The target is a phosphopantetheine-binding protein from Cyanophyceae.

Target sequence: SPDAATRNLANSFVLPRNPIEAQLTHIWSEVLGLERIGVKDNFFELGGHSLLATQVLSRINSAFGLDLSVQIMFESPTIAGIASYIQAVEWAAQDSSERKLNHENTEVVEF

Starting minibinder sequence: SITEEEREERIRELIQEIRQLIRKMRRALERGEPLSEKPIEALRNHMRIFGEMNDIDLSELFEELDEIEDELLN

A model of the two together, with the target as the first chain:
Amino acid sequence: SPDAATRNLANSFVLPRNPIEAQLTHIWSEVLGLERIGVKDNFFELGGHSLLATQVLSRINSAFGLDLSVQIMFESPTIAGIASYIQAVEWAAQDSSERKLNHENTEVVEF
Amino acid sequence: SITEEEREERIRELIQEIRQLIRKMRRALERGEPLSEKPIEALRNHMRIFGEMNDIDLSELFEELDEIEDELLN
């Protein structure tokens, strides 16, 4: 596991502010092997890299029942950013109705 | 560089995902489906963080969210 002494203090340390941030903090802590992670800390500055980012995303998708793109880990690499995205995506997933199958006349595409 | 091209493609895909979320929110308003300020604020927060980290101008998308929120308050 990573050395607990390697910390980047570019941002103030911020504790989780909602349940989604708390769950993401837990996931990141397990994957990175760190005990203290602020929600504004950058994943890659904490010692993360591409393989670990893939593992984190897999756990996030499993934990929230989502199919998030791996790009989110690279272009919004903080718990705060990802948690905000998850909140919006969870709303969208609930709105698409839980038992809807591929209906032959689904009008969800507009351009 | 290869890395810069790949990064630009990732950013375009995430912007398209944001556009799809905004489109679903507008559709929910049109259909009278549940929509509160909470998912709108969540997406706004994500967009702010995403835009700042990647130095991207998302003002048009912020305007669309403002319009949706204004309609919600009607």

All structures and effects on binding described here are computed predictions, not laboratory measurements.

The first design puts phenylalanine in place of both Arg10 and His46 of the binder. Arg10, in helix 1, lies against the target's Gln71 and Phe74 and forms a salt bridge with Glu75. His46, in helix 2, touches target Ser84 and Tyr85 and hydrogen-bonds to the Gly81 backbone. This variant should bind more tightly than the start, and it becomes the working design. Phe10 meets target Gln71, Ile72 and Glu75, while Phe46 stays against Ser84 and Tyr85. Added nonpolar burial may outweigh the lost polar bonds, though neither edit can be credited alone.

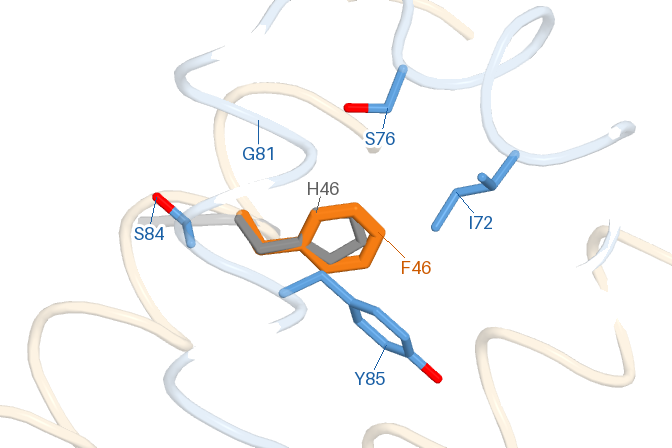
Phenylalanine in place of His46 near target Gly81, Ser84 and Tyr85, with the old side chain gray, the new one orange and target residues blue. Each close-up shows one of several predicted models, with close polar atoms joined by dashes; only those that persist from model to model count as bonds in the text.

Next come tryptophan in place of binder Glu17, which grazes target Tyr85, and phenylalanine in place of Leu43, which rests on target Ala88. If the binder takes on both, its engagement will likely be severely impaired. No reliable bound arrangement emerges, so there are no new contacts to read. Either larger ring might crowd the interface.

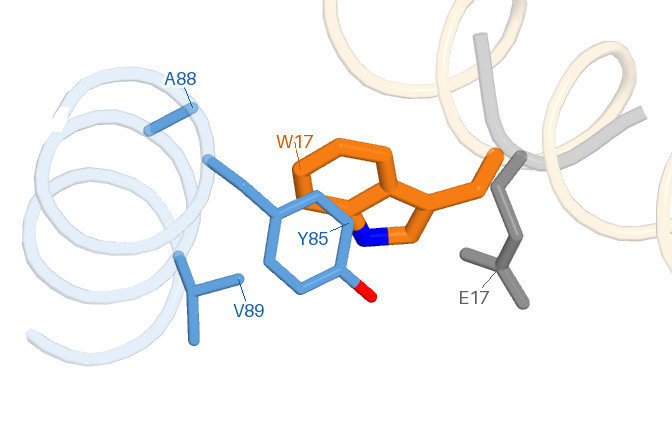
Tryptophan in place of Glu17, with target Tyr85, Ala88 and Val89.

Another design has asparagine in place of binder Leu14, which contacts target Tyr85, and arginine in place of Asn54, which hydrogen-bonds to the backbone of target Glu75. Note that the pair is expected to weaken the complex greatly. The binder's placement becomes uncertain. Losing a hydrophobic helix residue or a short backbone-binding side chain could each be responsible.

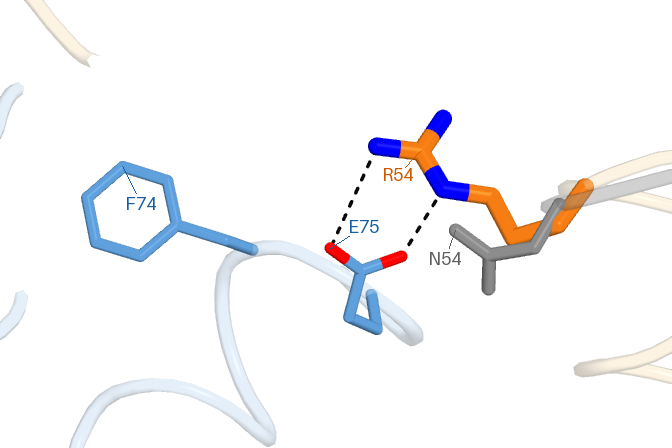
Arginine in place of Asn54, with target Phe74 and Glu75.

The following edits are methionine in place of binder Phe10, which touches target Gln71, Ile72 and Glu75, and glutamate in place of Lys38, which has no lasting target contact. Here the pair raises predicted binding, and both edits join the working design. Met10 reaches target Gln71, Phe74 and Glu75, and Glu38 brushes Gln87. Binder Ile11, Glu13 and Leu14 regain their original contacts with this patch. A flexible methionine may let helix 1 settle better than a rigid ring does, although Glu38 could contribute.

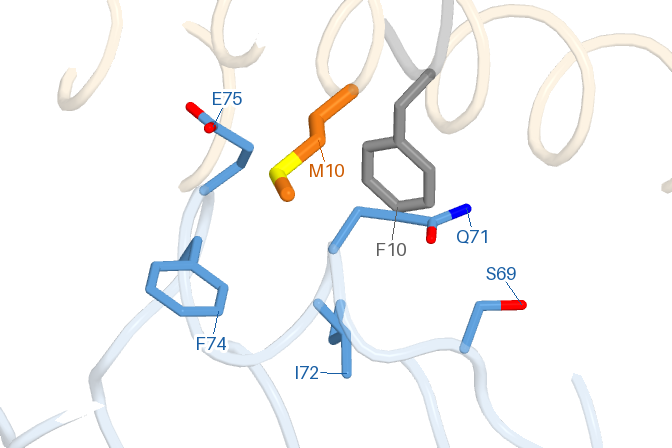
Methionine in place of Phe10, with target Gln71, Ile72, Phe74 and Glu75.

A single edit puts lysine in place of binder Glu17, again starting from its faint contact with target Tyr85. Carrying it, the binder is predicted to bind better than the working design, so the edit is kept. Lys17 lies against Phe111, the target's last residue. Its long chain can cover part of that ring, and a positive charge plausibly suits the acidic tail better than a negative one.

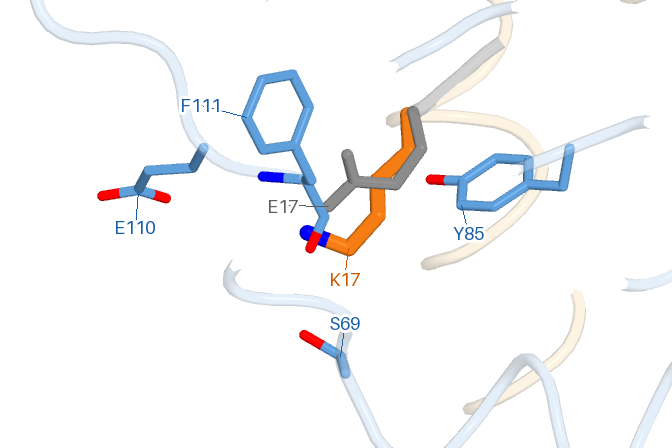
Lysine in place of Glu17, with target Tyr85, Glu110 and Phe111.

The next design has arginine in place of binder Lys17, beside target Phe111, and valine in place of Leu21, which touches target Val89. The bottom line is much poorer predicted binding. Arg17 contacts target Glu110 and Phe111 and hydrogen-bonds to the Glu110 backbone, while Val21 trades Val89 for Ala92 and Phe111. The shorter valine may loosen the fit against the target helix, but its effect cannot be separated from arginine's.

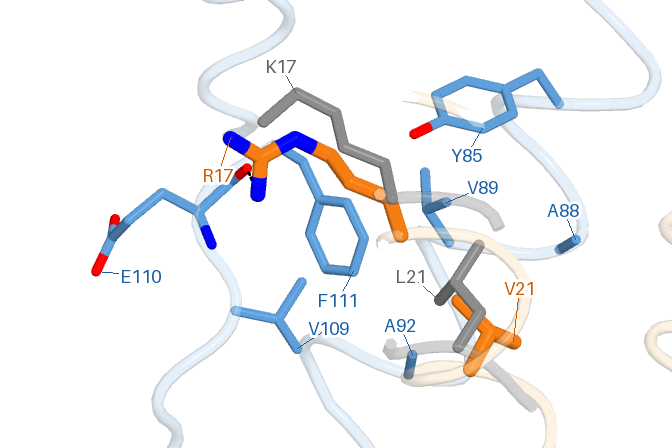
Arginine in place of Lys17 and valine in place of Leu21, with target Val89, Ala92, Glu110 and Phe111.

Aspartate then goes in place of binder Ala28, which sits against target Trp91. This variant should bind less tightly than the working design. Asp28 hardly reaches the ring. A charged group that prefers water is probably a poor substitute for a methyl group beside tryptophan, and aspartate is also less favorable in a helix.

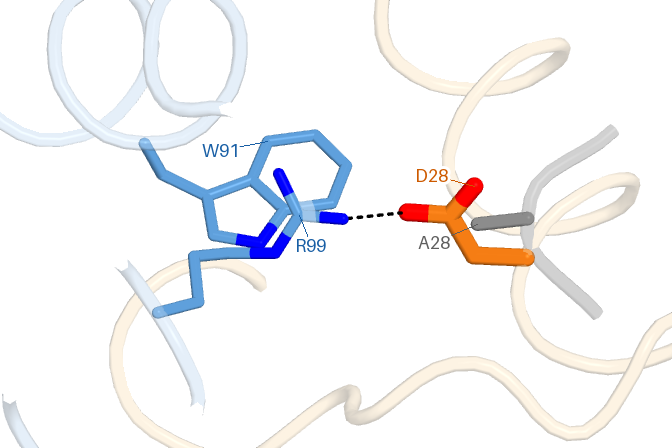
Aspartate in place of Ala28, with target Trp91 and Arg99.

Another design combines isoleucine in place of binder Pro34, a loop residue whose backbone hydrogen-bonds to target Trp91, with phenylalanine in place of Leu43, next to target Ala88. With these edits, engagement will likely be badly impaired. The prediction yields no dependable complex. Removing proline could relax the loop, but the phenylalanine, shared with an earlier design that fared similarly, is also suspect.

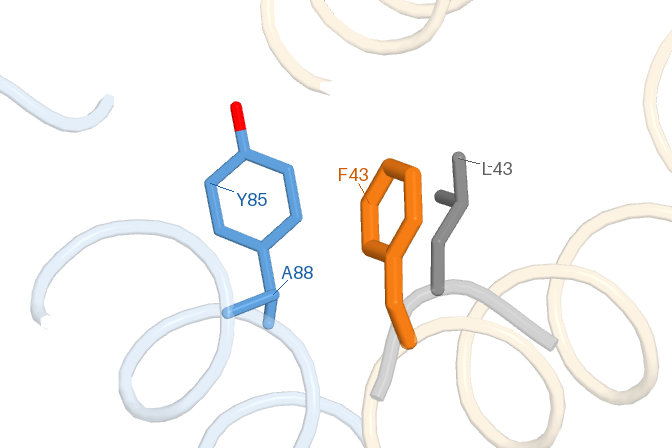
Phenylalanine in place of Leu43, with target Tyr85 and Ala88.

Phenylalanine in place of binder Leu43, the neighbor of target Ala88, is now tried alone. This edit is expected to weaken the complex drastically. Again the binder finds no well-defined position, probably because the ring is too large for the space between the helices. This edit suffices to explain both earlier losses involving it, so those designs say little about Trp17 or Ile34.

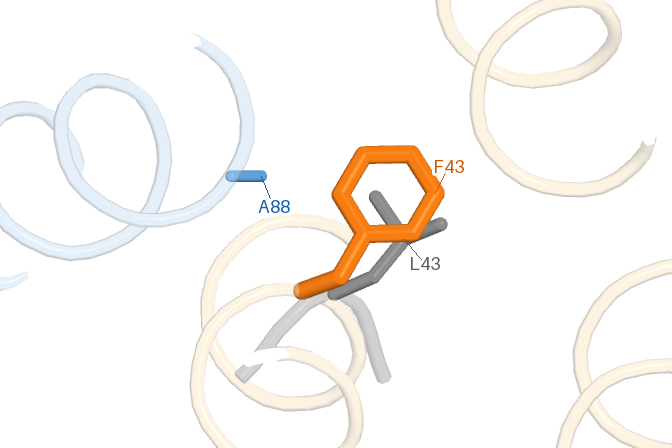
Phenylalanine in place of Leu43, with target Ala88.

Next is valine in place of binder Pro39, which touches target Trp91 from helix 2. Here the edit keeps predicted binding about steady, and the working design stays as it is. Val39 also touches Trp91, suggesting that a compact nonpolar side chain is enough at this spot.

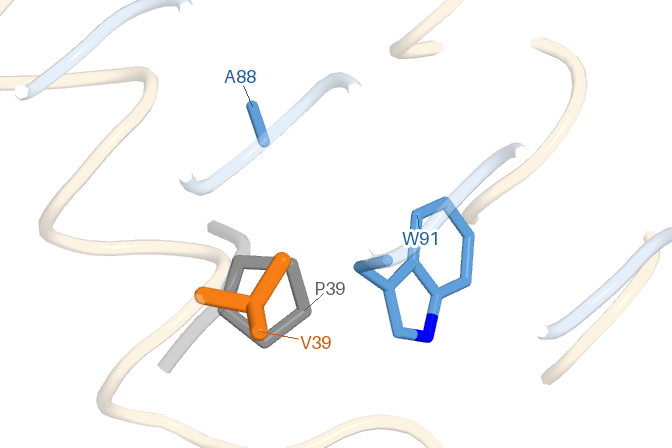
Valine in place of Pro39, with target Ala88 and Trp91.

The following design has phenylalanine in place of binder Lys17, which contacts target Phe111, and leucine in place of Met53, which contacts target Ser76 and Pro77. Carrying both, the binder is predicted to bind far worse than the working design. Phe17 lies against target Tyr85 and Val89, and Leu53 keeps only Pro77. Binder Leu21 loses target Val89, and binder Ala28 loses Trp91. The new ring may displace helix 1, though the leucine could share the blame.

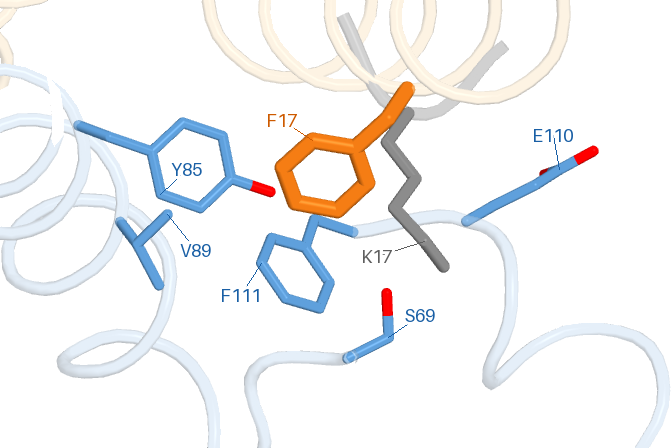
Phenylalanine in place of Lys17, with target Tyr85, Val89 and Phe111.

Arginine next goes in place of both Met10 and Lys24 of the binder. Met10 touches target Gln71, Phe74 and Glu75, while Lys24 lies along target Trp91 and Ala92 and pairs with Asp95, close to the like-charged Arg99. The predicted result is poorer binding. Arg24 keeps Trp91 and the Asp95 salt bridge and hydrogen-bonds to the Ala92 backbone. Arg10 pairs with target Glu75, but binder Arg7 loses its own bridge there, and both position 10 and binder Ile2 lose Phe74. The exchange may cost nonpolar contact for no net electrostatic gain, although Arg24 cannot be cleared.

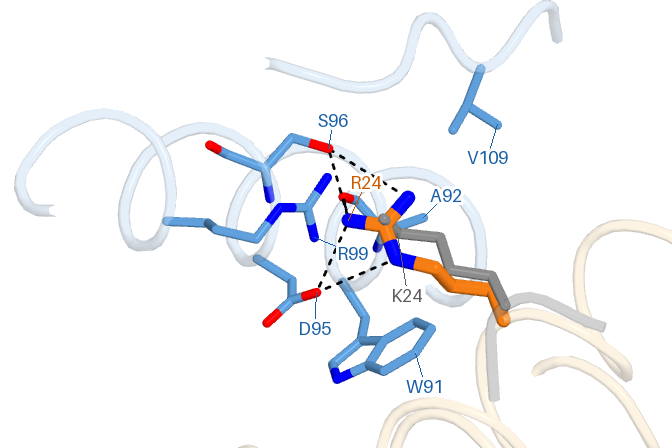
Arginine in place of Lys24, with target Trp91, Ala92, Asp95 and Arg99.

Two edits in helix 2 follow: serine in place of binder Ile49, which touches target Ala80 and Gly81, and tyrosine in place of Met53, which touches target Ser76 and Pro77. This variant should bind more tightly than the working design, and both edits are carried forward. Ser49 only skims target Ser76, Thr78 and Gly81, while Tyr53 lies against Glu75 and Pro77. Aromatic rings often stack well on proline, and the small serine may make room for the helix to settle.

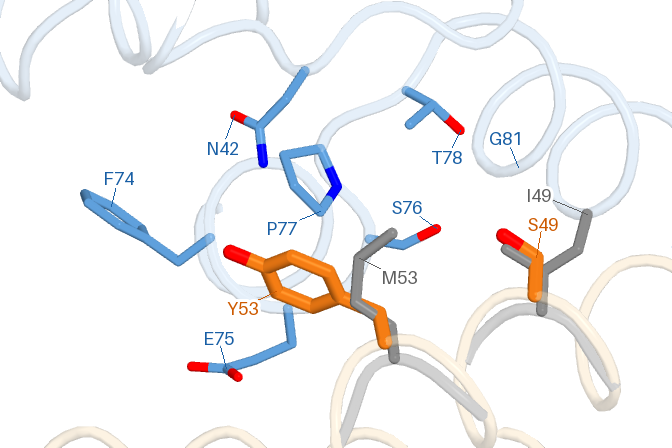
Tyrosine in place of Met53 and serine in place of Ile49, with target Glu75, Ser76, Pro77, Thr78 and Gly81.

Alanine is then tried in place of binder Tyr53, the ring against target Glu75 and Pro77. If the binder takes on this edit, its engagement will likely be impaired. Ala53 scarcely reaches either residue. This suggests that the tyrosine supplies useful contact with the target loop, though it does not show whether Ser49 helps too.

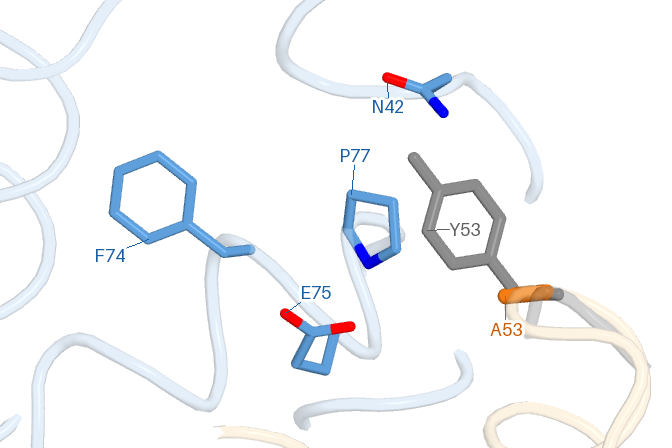
Alanine in place of Tyr53, with target Glu75 and Pro77.

The next design has tryptophan in place of binder Leu14, which touches target Gln71, Ile72 and Glu75, and glutamate in place of Ser49, which skims the target around Thr78. The pair is expected to weaken the complex. Glu49 gains a salt bridge to target Lys40 and a hydrogen bond to Thr78. Trp14 contacts target Ile72 and Tyr85, while binder Ile2 and Met10 lose Phe74 and binder Arg7 loses its bridge to Glu75. The bulky ring may pry the start of helix 1 away, outweighing the new polar bonds.

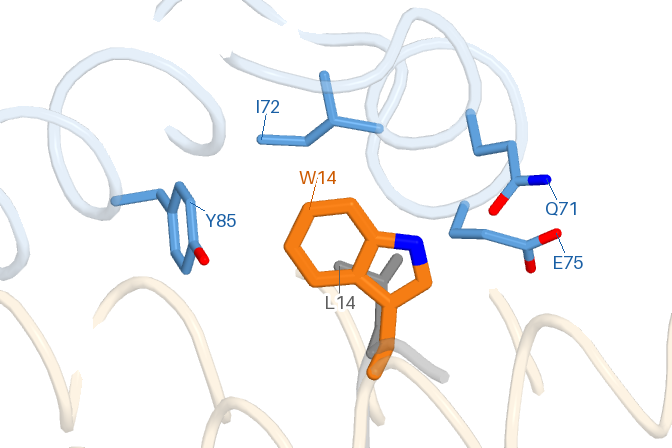
Tryptophan in place of Leu14, with target Gln71, Ile72, Glu75 and Tyr85.

Another design puts lysine in place of binder Glu38, which brushes target Gln87, and glutamate in place of Tyr53, which covers target Glu75 and Pro77. Here the edits lower predicted binding. Lys38 makes no persistent contact, and Glu53 keeps only Pro77. Losing the ring and bringing a negative charge near target Glu75 is a plausible cause, in line with the alanine result, though the lysine may also matter.

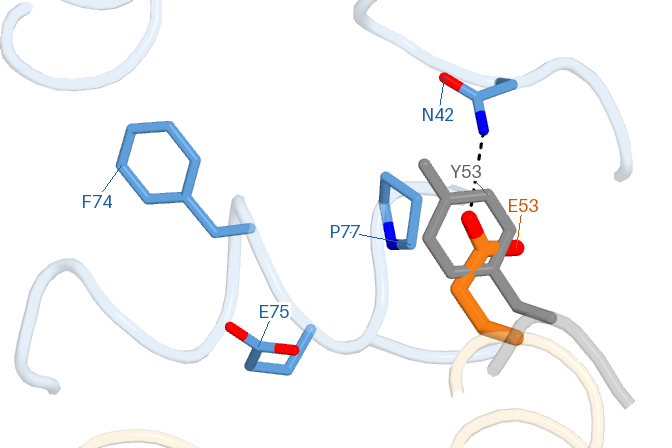
Glutamate in place of Tyr53, with target Glu75 and Pro77.

Then come glutamate in place of binder Ile15, which makes no regular target contact, and threonine in place of Ala42, which sits against target Gln87 and Ala88. Carrying these, the binder is predicted to bind much worse than the working design. Glu15 stays off the target, Thr42 adds target Ser84, and binder Pro34 loses its hydrogen bond to Trp91. These contacts do little to explain so large a drop. Threonine may crowd a tight spot, or glutamate may disturb the binder's own fold.

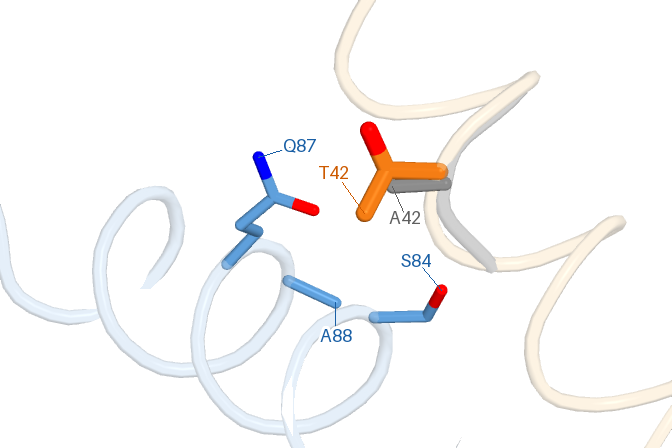
Threonine in place of Ala42, with target Ser84, Gln87 and Ala88 and the old binder laid onto the new pose.

The following design has methionine in place of binder Glu13, which hydrogen-bonds to target Gln71, and valine in place of Met25, which touches target Trp91. The bottom line is that predicted binding is essentially unaffected, and neither edit is kept. Met13 rests against Gln71, and Val25 still touches Trp91. Binder Glu33 gains a salt bridge to target Arg99, while binder Pro34 loses its hydrogen bond. Both positions may be tolerant, or small gains and losses may cancel.

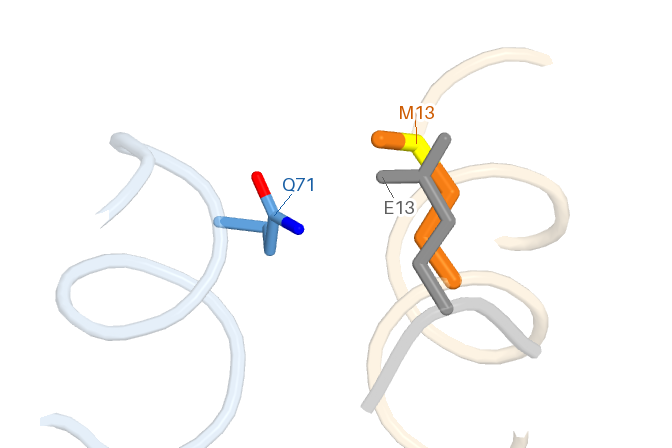
Methionine in place of Glu13, with target Gln71.

Next are proline in place of binder Met25 and valine in place of Leu35, where both old residues touch target Trp91. This variant should bind less tightly than the working design. Pro25 still meets the ring, but Val35 falls short, and the hydrogen bond from binder Pro34 disappears. Proline may distort helix 1, and the shorter loop residue probably leaves the tryptophan less enclosed.

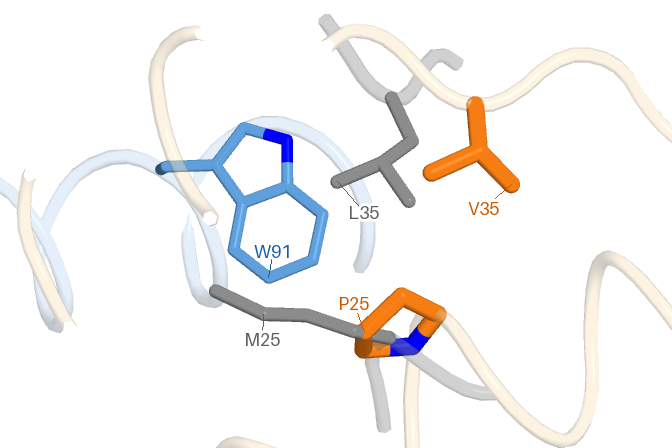
Proline in place of Met25 and valine in place of Leu35, with target Trp91.

The best design overall is the one that introduces Ser49 and Tyr53, and it also carries Met10, Lys17, Glu38 and Phe46. It has a confidently modelled interface and is predicted to bind far better than the start.

Final sequence: SITEEEREEMIRELIQKIRQLIRKMRRALERGEPLSEEPIEALRNFMRSFGEYNDIDLSELFEELDEIEDELLN

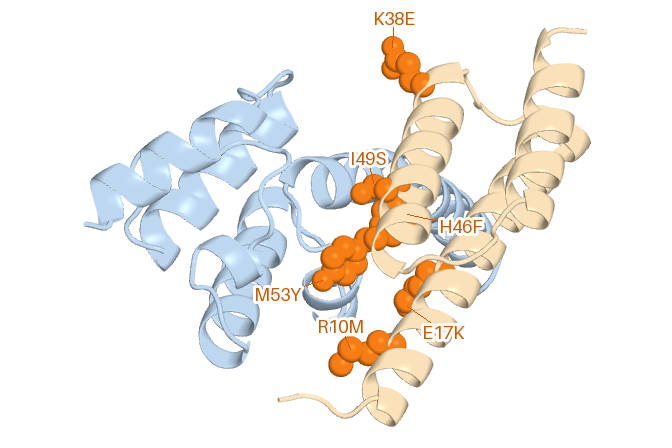
The final complex, with the target pale blue, the binder pale orange and side chains that differ from the start as orange spheres.

The predictions favor a binder that covers the target from Gln71 through Pro77 and along the helix leading to Trp91, mostly with closely fitted nonpolar side chains. Around target Gln71, Ile72, Phe74 and Glu75, they favor flexible, medium-sized binder residues such as Met10 and Leu14, supported by the Arg7 salt bridge and the Asn54 backbone hydrogen bond. The best design sets binder Phe46 against target Ser84 and Tyr85, and binder Tyr53 against Pro77, with a small residue at 49. Lysine is preferred to glutamate at binder position 17, although its contact with target Phe111 does not persist in the final model.

Near target Ala88 and Val89, the predictions favor keeping binder Leu21, Ala42 and Leu43. Target Trp91 is best surrounded by binder Lys24, Met25, Ala28, Pro34, Leu35 and Pro39, with valine tolerated at 39 and apparently at 25. The clearest things to avoid are phenylalanine at 43, aspartate at 28 and trimming Tyr53 to alanine. Paired edits also caution against large rings at 14 or 17, proline within helix 1, and extra salt bridges that come at the cost of nonpolar contact.